# Mutating a minibinder against a Janibacter WXG100 protein

The target is a WXG100 family type VII secretion target from Janibacter.

Target sequence: MAWLGMNLETVSGEIPKWSSLSEEVGSIINNTNTQVQAANEAWNGTDSDQFVGDWNDKYRPALEQIKQMIDQLVDQLTQDVNQQRETSGA

Starting binder: ESIADRIAAARDRARLDEDLREIIAPFKGIKKQLDSLAKRLPELASSAGFGVDPDIDEIIDSLDDLIDFWDRAIDRLEDRRAEEREERRD

Computed backbone of the complex, before any changes:
Amino acid sequence: MAWLGMNLETVSGEIPKWSSLSEEVGSIINNTNTQVQAANEAWNGTDSDQFVGDWNDKYRPALEQIKQMIDQLVDQLTQDVNQQRETSGA
Amino acid sequence: ESIADRIAAARDRARLDEDLREIIAPFKGIKKQLDSLAKRLPELASSAGFGVDPDIDEIIDSLDDLIDFWDRAIDRLEDRRAEEREERRD
């Protein structure tokens, strides 16, 4: 993934925004797991089983993948900022 | 006291309608979180200079699919509530 067109100051300002977004995705995953269970208990039957299955097998993994990619972006940006500071400061 | 126990006890017509409303509200809360994420992720990606990245586009598409899935979950809960109201006589 390319970060072309960004300077150090701009990249440093973006890191907290991406970290906050990753934390929100995690909160969505946790809240959704809780509410899927509540809906399953209230719904009962074939429709609720497929709903729970779709969440567990398709959409939860997709959200976890989104969070993982955001976390990797944060790690890469952090490394790039540190490397640029170390090169400039040395 | 489980959610299933409360639903079973609320099989009285008026109670079931009220209990379904209380289940739908948290689902709508999660929908608002997903909508906010769907707006902020592309905006943040664009400001970081990779809004045309195919990997980011794939993630945005997966998020859109999740939002559709969650809308359908809310619709099914609201349809269930509407069916309960239609089964009652005036």
């Amino acid at each position: 993934m390319a970060w072309l067109g960004m300077n150090l100051e701009t990249v440093s300002g973006e890191i907290p925004k991406w970290s906050s977004l990753s934390e929100e995705v995690g909160s969505i995953i946790n809240n959704t797991n809780t509410q899927v269970q509540a809906a399953n208990e209230a719904w009962n039957g074939t429709d609720s089983d497929q709903f729970v299955g779709d969440w567990n097998d398709k959409y939860r993994p997709a959200l976890e993948q989104i969070k993982q990619m955001i976390d990797q972006l944060v790690d890469q940006l952090t490394q790039d900022v540190n490397q640029q500071r170390e090169t400039s400061g040395a | 006291e489980s959610i299933a126990d409360r639903i079973a006890a609320a099989r009285d017509r008026a109670r079931l309608d009220e209990d379904l409303r209380e289940i739908i509200a948290p689902f709508k809360g999660i929908k608002k979180q997903l909508d906010s994420l769907a707006k902020r992720l592309p905006e943040l990606a664009s400001s970081a200079g990779f809004g045309v990245d195919p990997d980011i586009d794939e993630i945005i598409d997966s998020l859109d699919d999740l939002i559709d899935f969650w809308d359908r979950a809310i619709d099914r809960l609201e349809d269930r509530r509407a069916e309960e109201r239609e089964e009652r006589r005036d």

All structures and binding outcomes here come from computation, and none has been measured.

## Mutant 1

Binder Leu34 packs against target Ile28, and binder Arg72 grazes target Tyr59. What does p.Leu34Met + p.Arg72Met do to the starting design?

Prediction: The pair is predicted to be neutral, so the starting design remains the current lead. Met34 still meets target Ile28, plausibly because it resembles leucine in size and greasiness. Met72 makes no lasting contact.

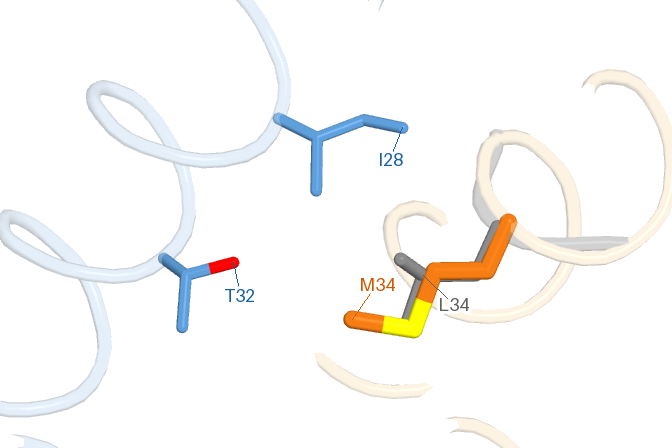
p.Leu34Met near target Ile28 and Thr32, with the old side chain gray, the new one orange and target residues blue. Here and below, any dashes link polar atoms that lie close in one sampled model; the discussion ignores those that don't recur across predictions.

## Mutant 2

In the binder's first helix, Gln33 rests on target Ile28 and Ala45 on target Trp18. How does p.Gln33Tyr + p.Ala45Asn compare?

Prediction: It ranks lower and is dropped. The mutant cannot be placed reliably on the target, so contacts offer no explanation.

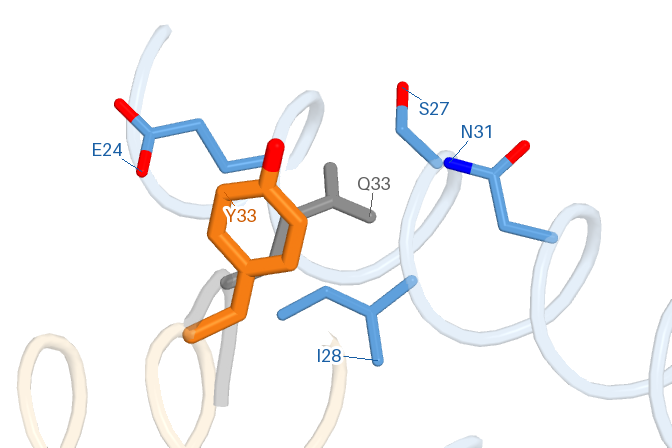
p.Gln33Tyr near target Glu24, Ser27, Ile28 and Asn31.

## Mutant 3

Neither Ile3 nor Asp71 of the binder holds a contact with the target. What follows from p.Ile3Gly + p.Asp71Lys?

Prediction: Predicted affinity is about unchanged, and the current lead stays. Both new residues also lie off the interface, which probably explains the tolerance.

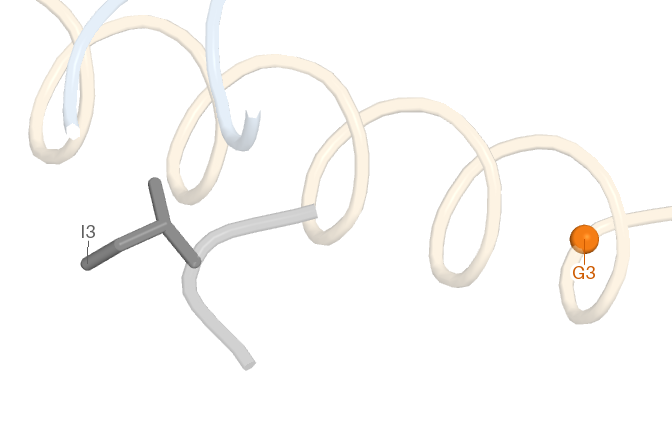
p.Ile3Gly, with the old binder overlaid on the new pose and no target residue close enough to draw.

## Mutant 4

Binder loop residue Gly51 has no stable partner, while Ala73, in the second helix, packs against target Phe51. How does p.Gly51Met + p.Ala73Gly fare?

Prediction: It ranks higher and becomes the current lead. Met51 has no stable partner here either, and Gly73 only brushes target Trp43 and Phe51. Elsewhere, binder Ile23 gains target Ala38, binder Leu66 gains target Trp55, and binder Arg80 hydrogen-bonds to the backbone of target Trp43. Losing a methyl group may let the helix settle closer, but neither mutation is tested alone.

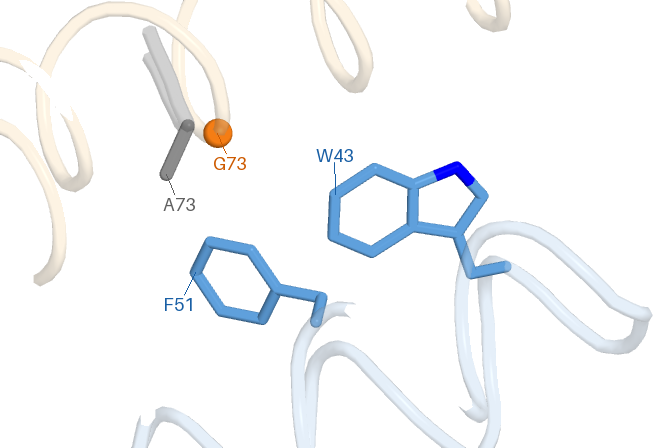
p.Ala73Gly near target Trp43 and Phe51.

## Mutant 5

Binder Ile30 lies against target Asn31, Thr32 and Gln35. Binder Arg40 touches target Leu21 and forms a salt bridge with Glu24. What is expected of p.Ile30Thr + p.Arg40Lys?

Prediction: The pair is expected to help and is carried forward. Lys40 preserves both interactions, and Thr30 hydrogen-bonds to target Gln35. New hydrogen bonds also join the backbone of binder Pro26 to target Gln35, and binder Gln33 to target Asn31. This polar patch may suit a small hydroxyl side chain better than a hydrocarbon, though the mutations share the credit.

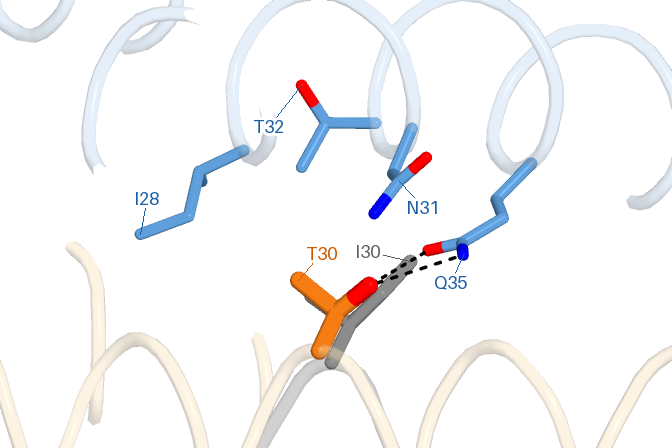
p.Ile30Thr near target Ile28, Asn31, Thr32 and Gln35.

## Mutant 6

Binder Leu37 packs against target Leu21 and Val25. Binder Arg76 lies on target Trp43 and forms a salt bridge with Asp47. Where does p.Leu37Ala + p.Arg76Gln rank?

Prediction: It ranks far lower and is discarded. Ala37 scarcely reaches the target, and Gln76 keeps target Trp43 but loses the salt bridge. Alanine is probably too short for this hydrophobic patch, although the two effects are not separated.

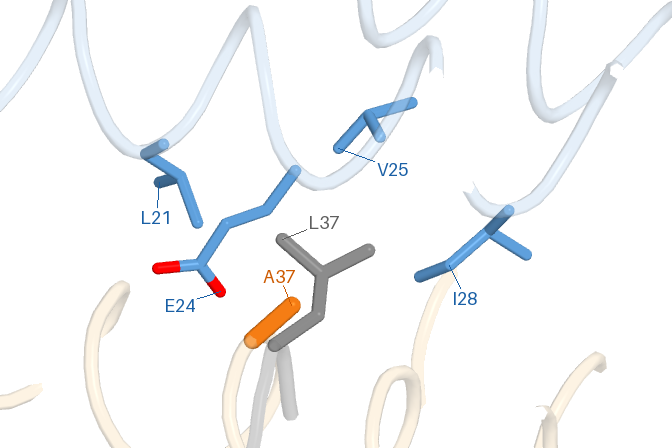
p.Leu37Ala near target Leu21, Glu24, Val25 and Ile28.

## Mutant 7

Binder Ser36 has no firm contact, Leu37 covers target Leu21 and Val25, and binder Gly49 and Arg72 skim target Met6 and Tyr59, respectively. What does p.Ser36Gly + p.Leu37Tyr + p.Gly49Ser + p.Arg72Ile do?

Prediction: Predicted affinity falls sharply, and the current lead stands. Tyr37 keeps leucine's partners and adds target Glu24, while the other new residues hold no contact. Binder Lys40 and Leu41 both lose target Leu21, so the ring may crowd its neighbors. Gly36 could also weaken the helix.

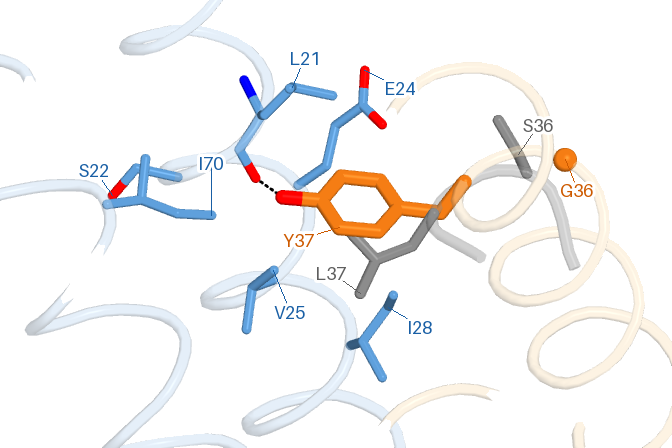
p.Leu37Tyr and p.Ser36Gly near target Leu21, Glu24, Val25 and Ile28.

## Mutant 8

Binder Pro26 contacts target Gln35, and binder Ala48 grazes target Met6 and Trp18. Binder Leu66 packs on target Tyr59 and Leu63, while binder Arg76 engages target Trp43 and Asp47. What about p.Pro26Ala + p.Ala48Leu + p.Leu66Thr + p.Arg76Gln?

Prediction: The set is predicted to be beneficial and becomes the current lead. Leu48 reaches target Glu14, Trp18 and Leu73, plausibly filling space that alanine leaves empty. Ala26 and Thr66 keep their predecessors' partners, and Gln76 retains only target Trp43. No mutation is isolated, but the Asp47 salt bridge appears dispensable, which points toward Ala37 as the problem in mutant 6.

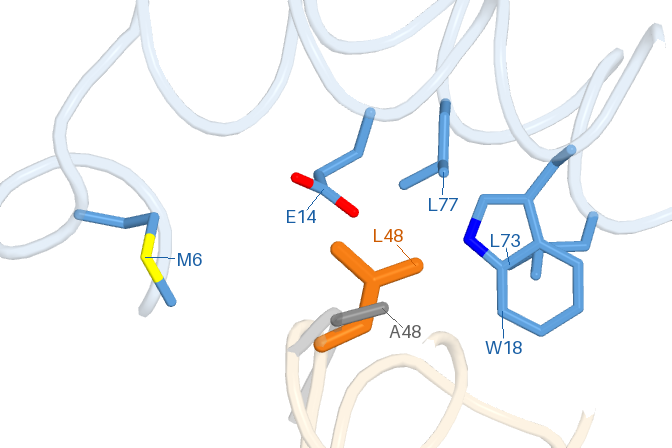
p.Ala48Leu near target Met6, Glu14, Trp18, Leu73 and Leu77.

## Mutant 9

Binder Ala26 and Thr30 hydrogen-bond to target Gln35, binder Leu44 covers target Lys17, Trp18 and Leu21, and binder Gln76 touches target Trp43. How does p.Ala26Ser + p.Thr30Asn + p.Leu44Met + p.Gln76Leu compare?

Prediction: It is expected to hurt badly and is not kept. Met44 and Leu76 retain the same partners, and Asn30 bonds to target Thr32 and Gln35. However, Ser26 lacks the backbone hydrogen bond, and binder Gln33 loses its bonds to target Ser27 and Asn31. A disturbed polar network is one possible cause.

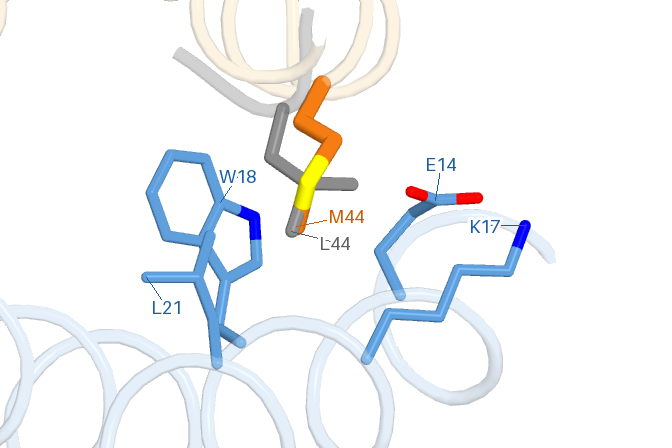
p.Leu44Met near target Glu14, Lys17, Trp18 and Leu21.

## Mutant 10

Binder Leu37 packs against target Leu21, Val25 and Ile28. Binder Ser36 brushes target Glu24, binder Ser47 brushes target Glu14, and binder Gly73 lightly meets target Trp43 and Phe51. What follows from p.Ser36Tyr + p.Leu37Tyr + p.Ser47His + p.Gly73Arg?

Prediction: The combination is predicted to be strongly deleterious and is dropped. Tyr37 hydrogen-bonds to target Glu24 but leaves Val25 and Ile28. Arg73 packs on target Trp43 and Phe51, while Tyr36 and His47 find no partner. The pose moves, perhaps to accommodate the extra bulk.

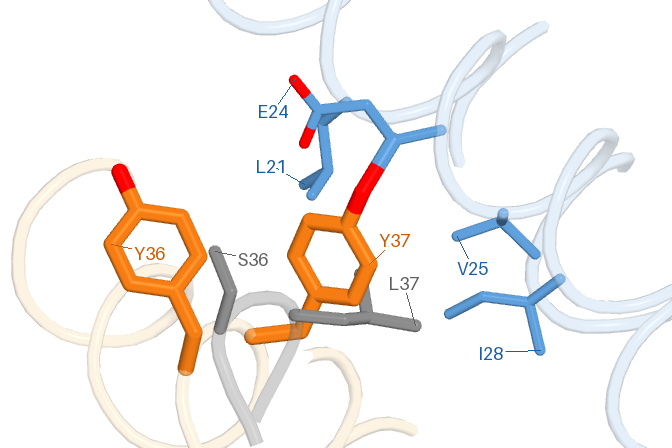
p.Leu37Tyr and p.Ser36Tyr near target Leu21, Glu24, Val25 and Ile28.

## Mutant 11

Binder Phe27 meets target Gln35, Ala39 and Phe51, and binder Phe69 meets target Phe51, Asp54, Trp55 and Tyr59. Binder Leu41 and Leu48 both pack on target Trp18 and nearby residues. Where does p.Phe27Tyr + p.Leu41Phe + p.Leu48Arg + p.Phe69Asn rank?

Prediction: It ranks far below the current lead, which stays. In a displaced pose, Tyr27 touches target Leu63, Phe41 touches target Val11, Asn69 keeps only target Tyr59, and Arg48 holds nothing. Disrupting hydrophobic packing on both helices likely unseats the binder.

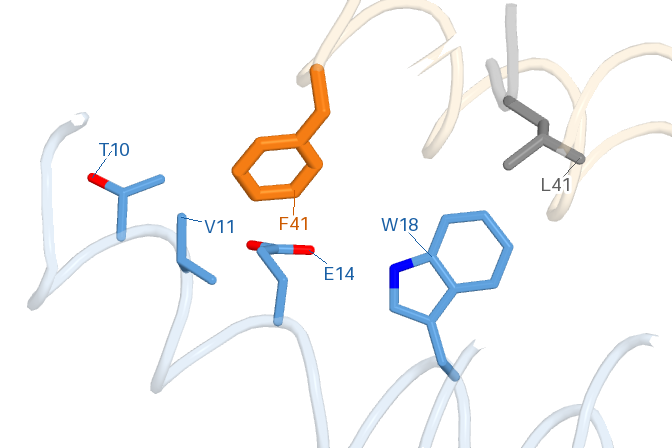
p.Leu41Phe near target Thr10, Val11, Glu14 and Trp18, with the old binder overlaid on the new pose.

## Mutant 12

Binder Leu16 rests on target Ala42, and binder Ser47 just reaches target Glu14. What does p.Leu16Gln + p.Ser47Ala do?

Prediction: Predicted affinity falls, so neither mutation is kept. Ala47 still grazes target Glu14, but Gln16 loses its contact and the binder shifts. Leu16 may secure this edge through hydrophobic packing that glutamine cannot supply.

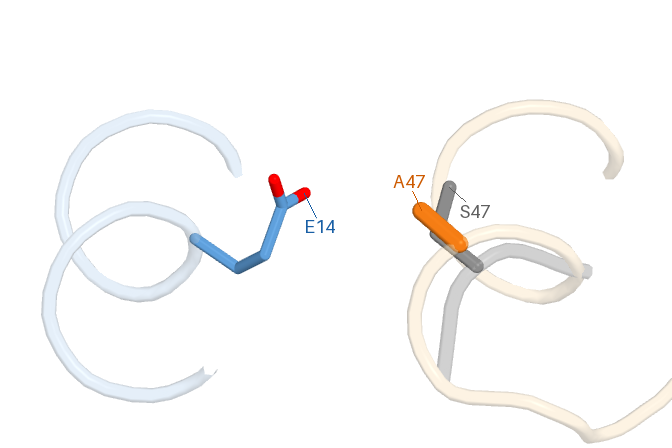
p.Ser47Ala near target Glu14.

## Mutant 13

Binder Ser62 skims target Ala62, while binder Trp70 spans target Thr32, Gln35, Val36, Phe51 and Trp55. How does p.Ser62Leu + p.Trp70Phe fare?

Prediction: The pair is expected to hurt and is set aside. Leu62 gains target Ile66, but Phe70 retains only target Thr32. The smaller ring probably cannot bridge the surface that tryptophan covers.

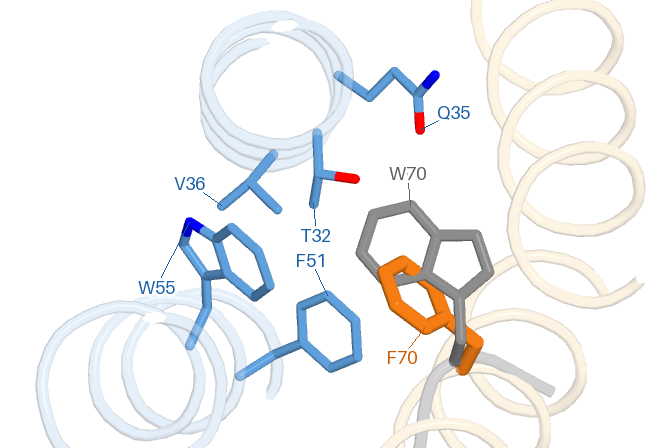
p.Trp70Phe near target Thr32, Gln35, Val36, Phe51 and Trp55.

## Mutant 14

Binder Ala45 lightly touches target Trp18, as binder Asp65 does target Tyr59. What is expected of p.Ala45Gly + p.Asp65Glu?

Prediction: Predicted affinity falls steeply, and the current lead is retained. Gly45 still brushes target Trp18, Glu65 has no stable contact, and the pose changes. These small local differences do not explain the result, though glycine may destabilize the helix.

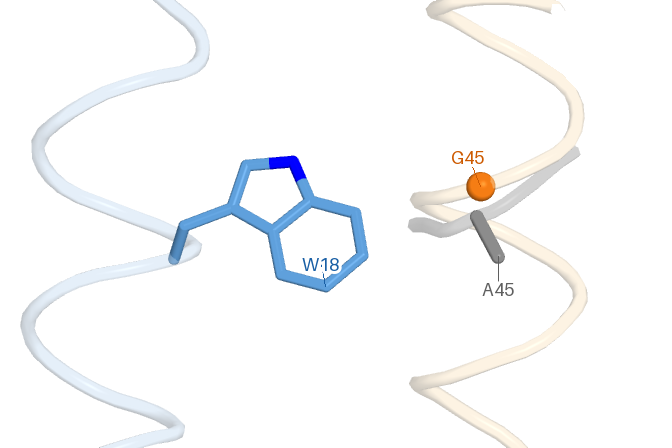
p.Ala45Gly near target Trp18.

## Mutant 15

Binder Leu41 packs against target Trp18 and Leu21, and binder Arg72 grazes target Tyr59. How does p.Leu41Lys + p.Arg72Leu compare?

Prediction: It ranks much lower and is discarded. Neither new residue holds a contact. Since replacing Arg72 is tolerated in mutant 1, the likelier cause is a charge at the hydrophobic site that Leu41 fills.

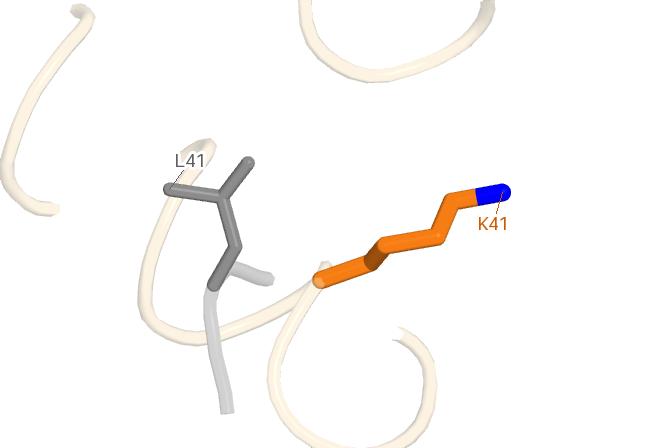
p.Leu41Lys, with the old binder overlaid on the new pose and no target residue close enough to draw.

## Mutant 16

Binder Asp17 has no lasting contact, while binder Leu37 lies on target Leu21, Val25 and Ile28. What follows from p.Asp17Ala + p.Leu37Val?

Prediction: The pair is predicted to be strongly deleterious and is not kept. Ala17 remains off the interface, Val37 loses target Ile28, and the binder repositions. Valine is shorter and less helix-friendly, so the site seems to need leucine's shape as well as its hydrophobicity.

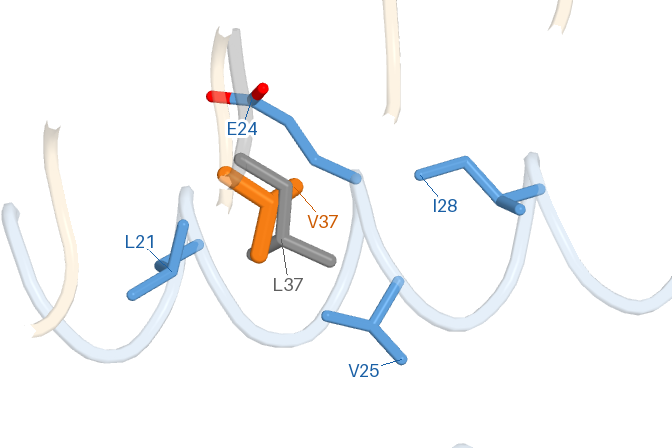
p.Leu37Val near target Leu21, Glu24, Val25 and Ile28.

## Mutant 17

Binder Phe27 packs against target Gln35, Ala39 and Phe51, and binder Leu63 against target Ile66. What does p.Phe27Tyr + p.Leu63Met do?

Prediction: It ranks lower, leaving the current lead in place. Both new residues keep those partners, and Met63 adds target Leu63. Binder Gln33 loses its hydrogen bonds to target Ser27 and Asn31, but the contacts do not reveal which mutation is responsible.

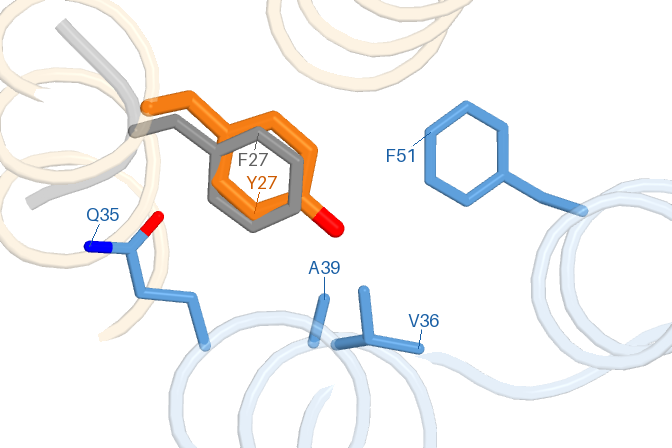
p.Phe27Tyr near target Gln35, Val36, Ala39 and Phe51.

## Mutant 18

The backbone of binder Ala26 hydrogen-bonds to target Gln35, and binder Phe69 sits among target Phe51, Asp54, Trp55 and Tyr59. How does p.Ala26Val + p.Phe69Asn fare?

Prediction: It is expected to hurt greatly and is dropped. The pose shifts, Val26 packs on target Thr32 and Gln35 without the hydrogen bond, and Asn69 only skims target Lys58 and Tyr59. As in mutant 11, a small amide seems unable to replace a ring in this aromatic cluster.

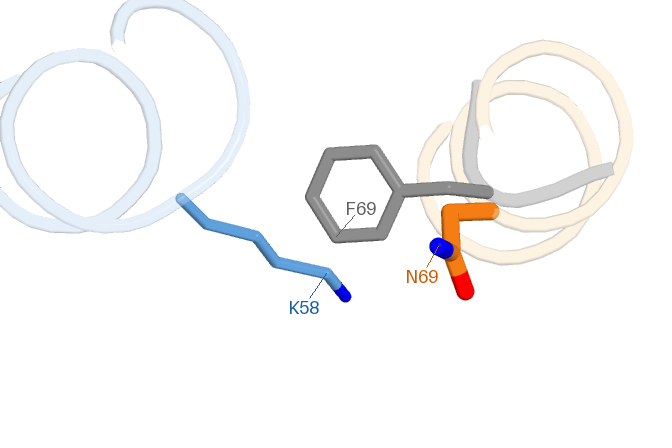
p.Phe69Asn near target Lys58, with the old binder overlaid on the new pose.

## Mutant 19

Binder Lys40 forms a salt bridge with target Glu24, and binder Leu41 covers target Trp18 and Leu21. Binder Leu63 and Gln76 touch target Ile66 and Trp43, respectively. Where does p.Lys40Arg + p.Leu41Arg + p.Leu63Ile + p.Gln76Arg rank?

Prediction: It ranks far lower and is discarded. Ile63 keeps its partner and Arg76 restores the salt bridge to target Asp47. However, Arg40 loses target Glu24, Arg41 holds no contact, and binder Leu48 leaves target Glu14 and Trp18. A charge at position 41 is again the likely culprit.

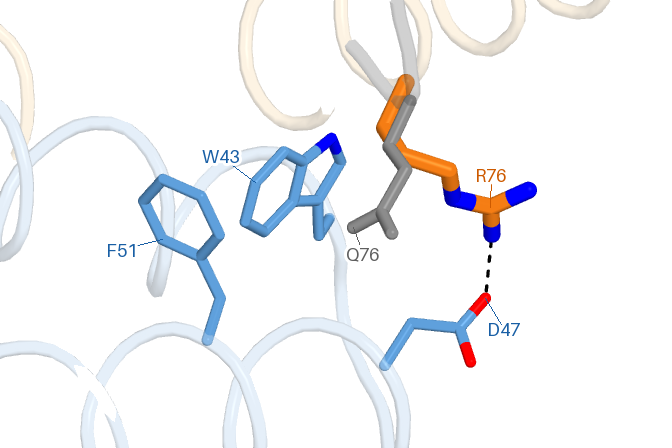
p.Gln76Arg near target Trp43, Asp47 and Phe51.

## The final design

The best design is mutant 8, which also carries the mutations of mutants 4 and 5. It ranks far higher than the start and has a confidently predicted interface, in which binder Met51 packs on target Trp3, Met6 and Val11.

Final binder: ESIADRIAAARDRARLDEDLREIIAAFKGTKKQLDSLAKKLPELASSLGFMVDPDIDEIIDSLDDTIDFWDRGIDQLEDRRAEEREERRD

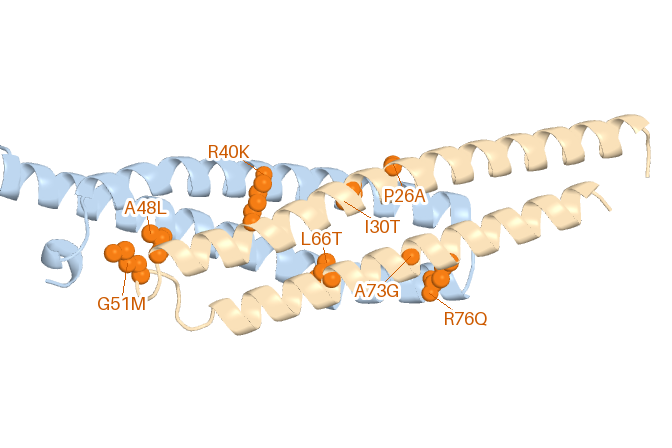
The final complex, with the target pale blue, the binder pale orange and side chains that differ from the start as orange spheres.

## What the predictions favor

Most evidence comes from combined mutations, so these preferences are inferences. On the binder's first helix, the predictions favor leucines at 37, 41, 44 and 48, along the target stripe of Trp18, Leu21, Val25 and Ile28. They also favor binder Phe27, Phe69 and Trp70 around target Phe51, and binder Leu16 against target Ala42.

Polar contacts complete the interface. Binder Thr30 and the Ala26 backbone bond to target Gln35, binder Gln33 bonds to target Ser27 and Asn31, and binder Lys40 pairs with target Glu24. A salt bridge to target Asp47 appears optional.

In the binder, the predictions argue against smaller or aromatic residues at 37, charge at 41, smaller side chains at 69 or 70, and possibly tyrosine at 27 or glycine at 45.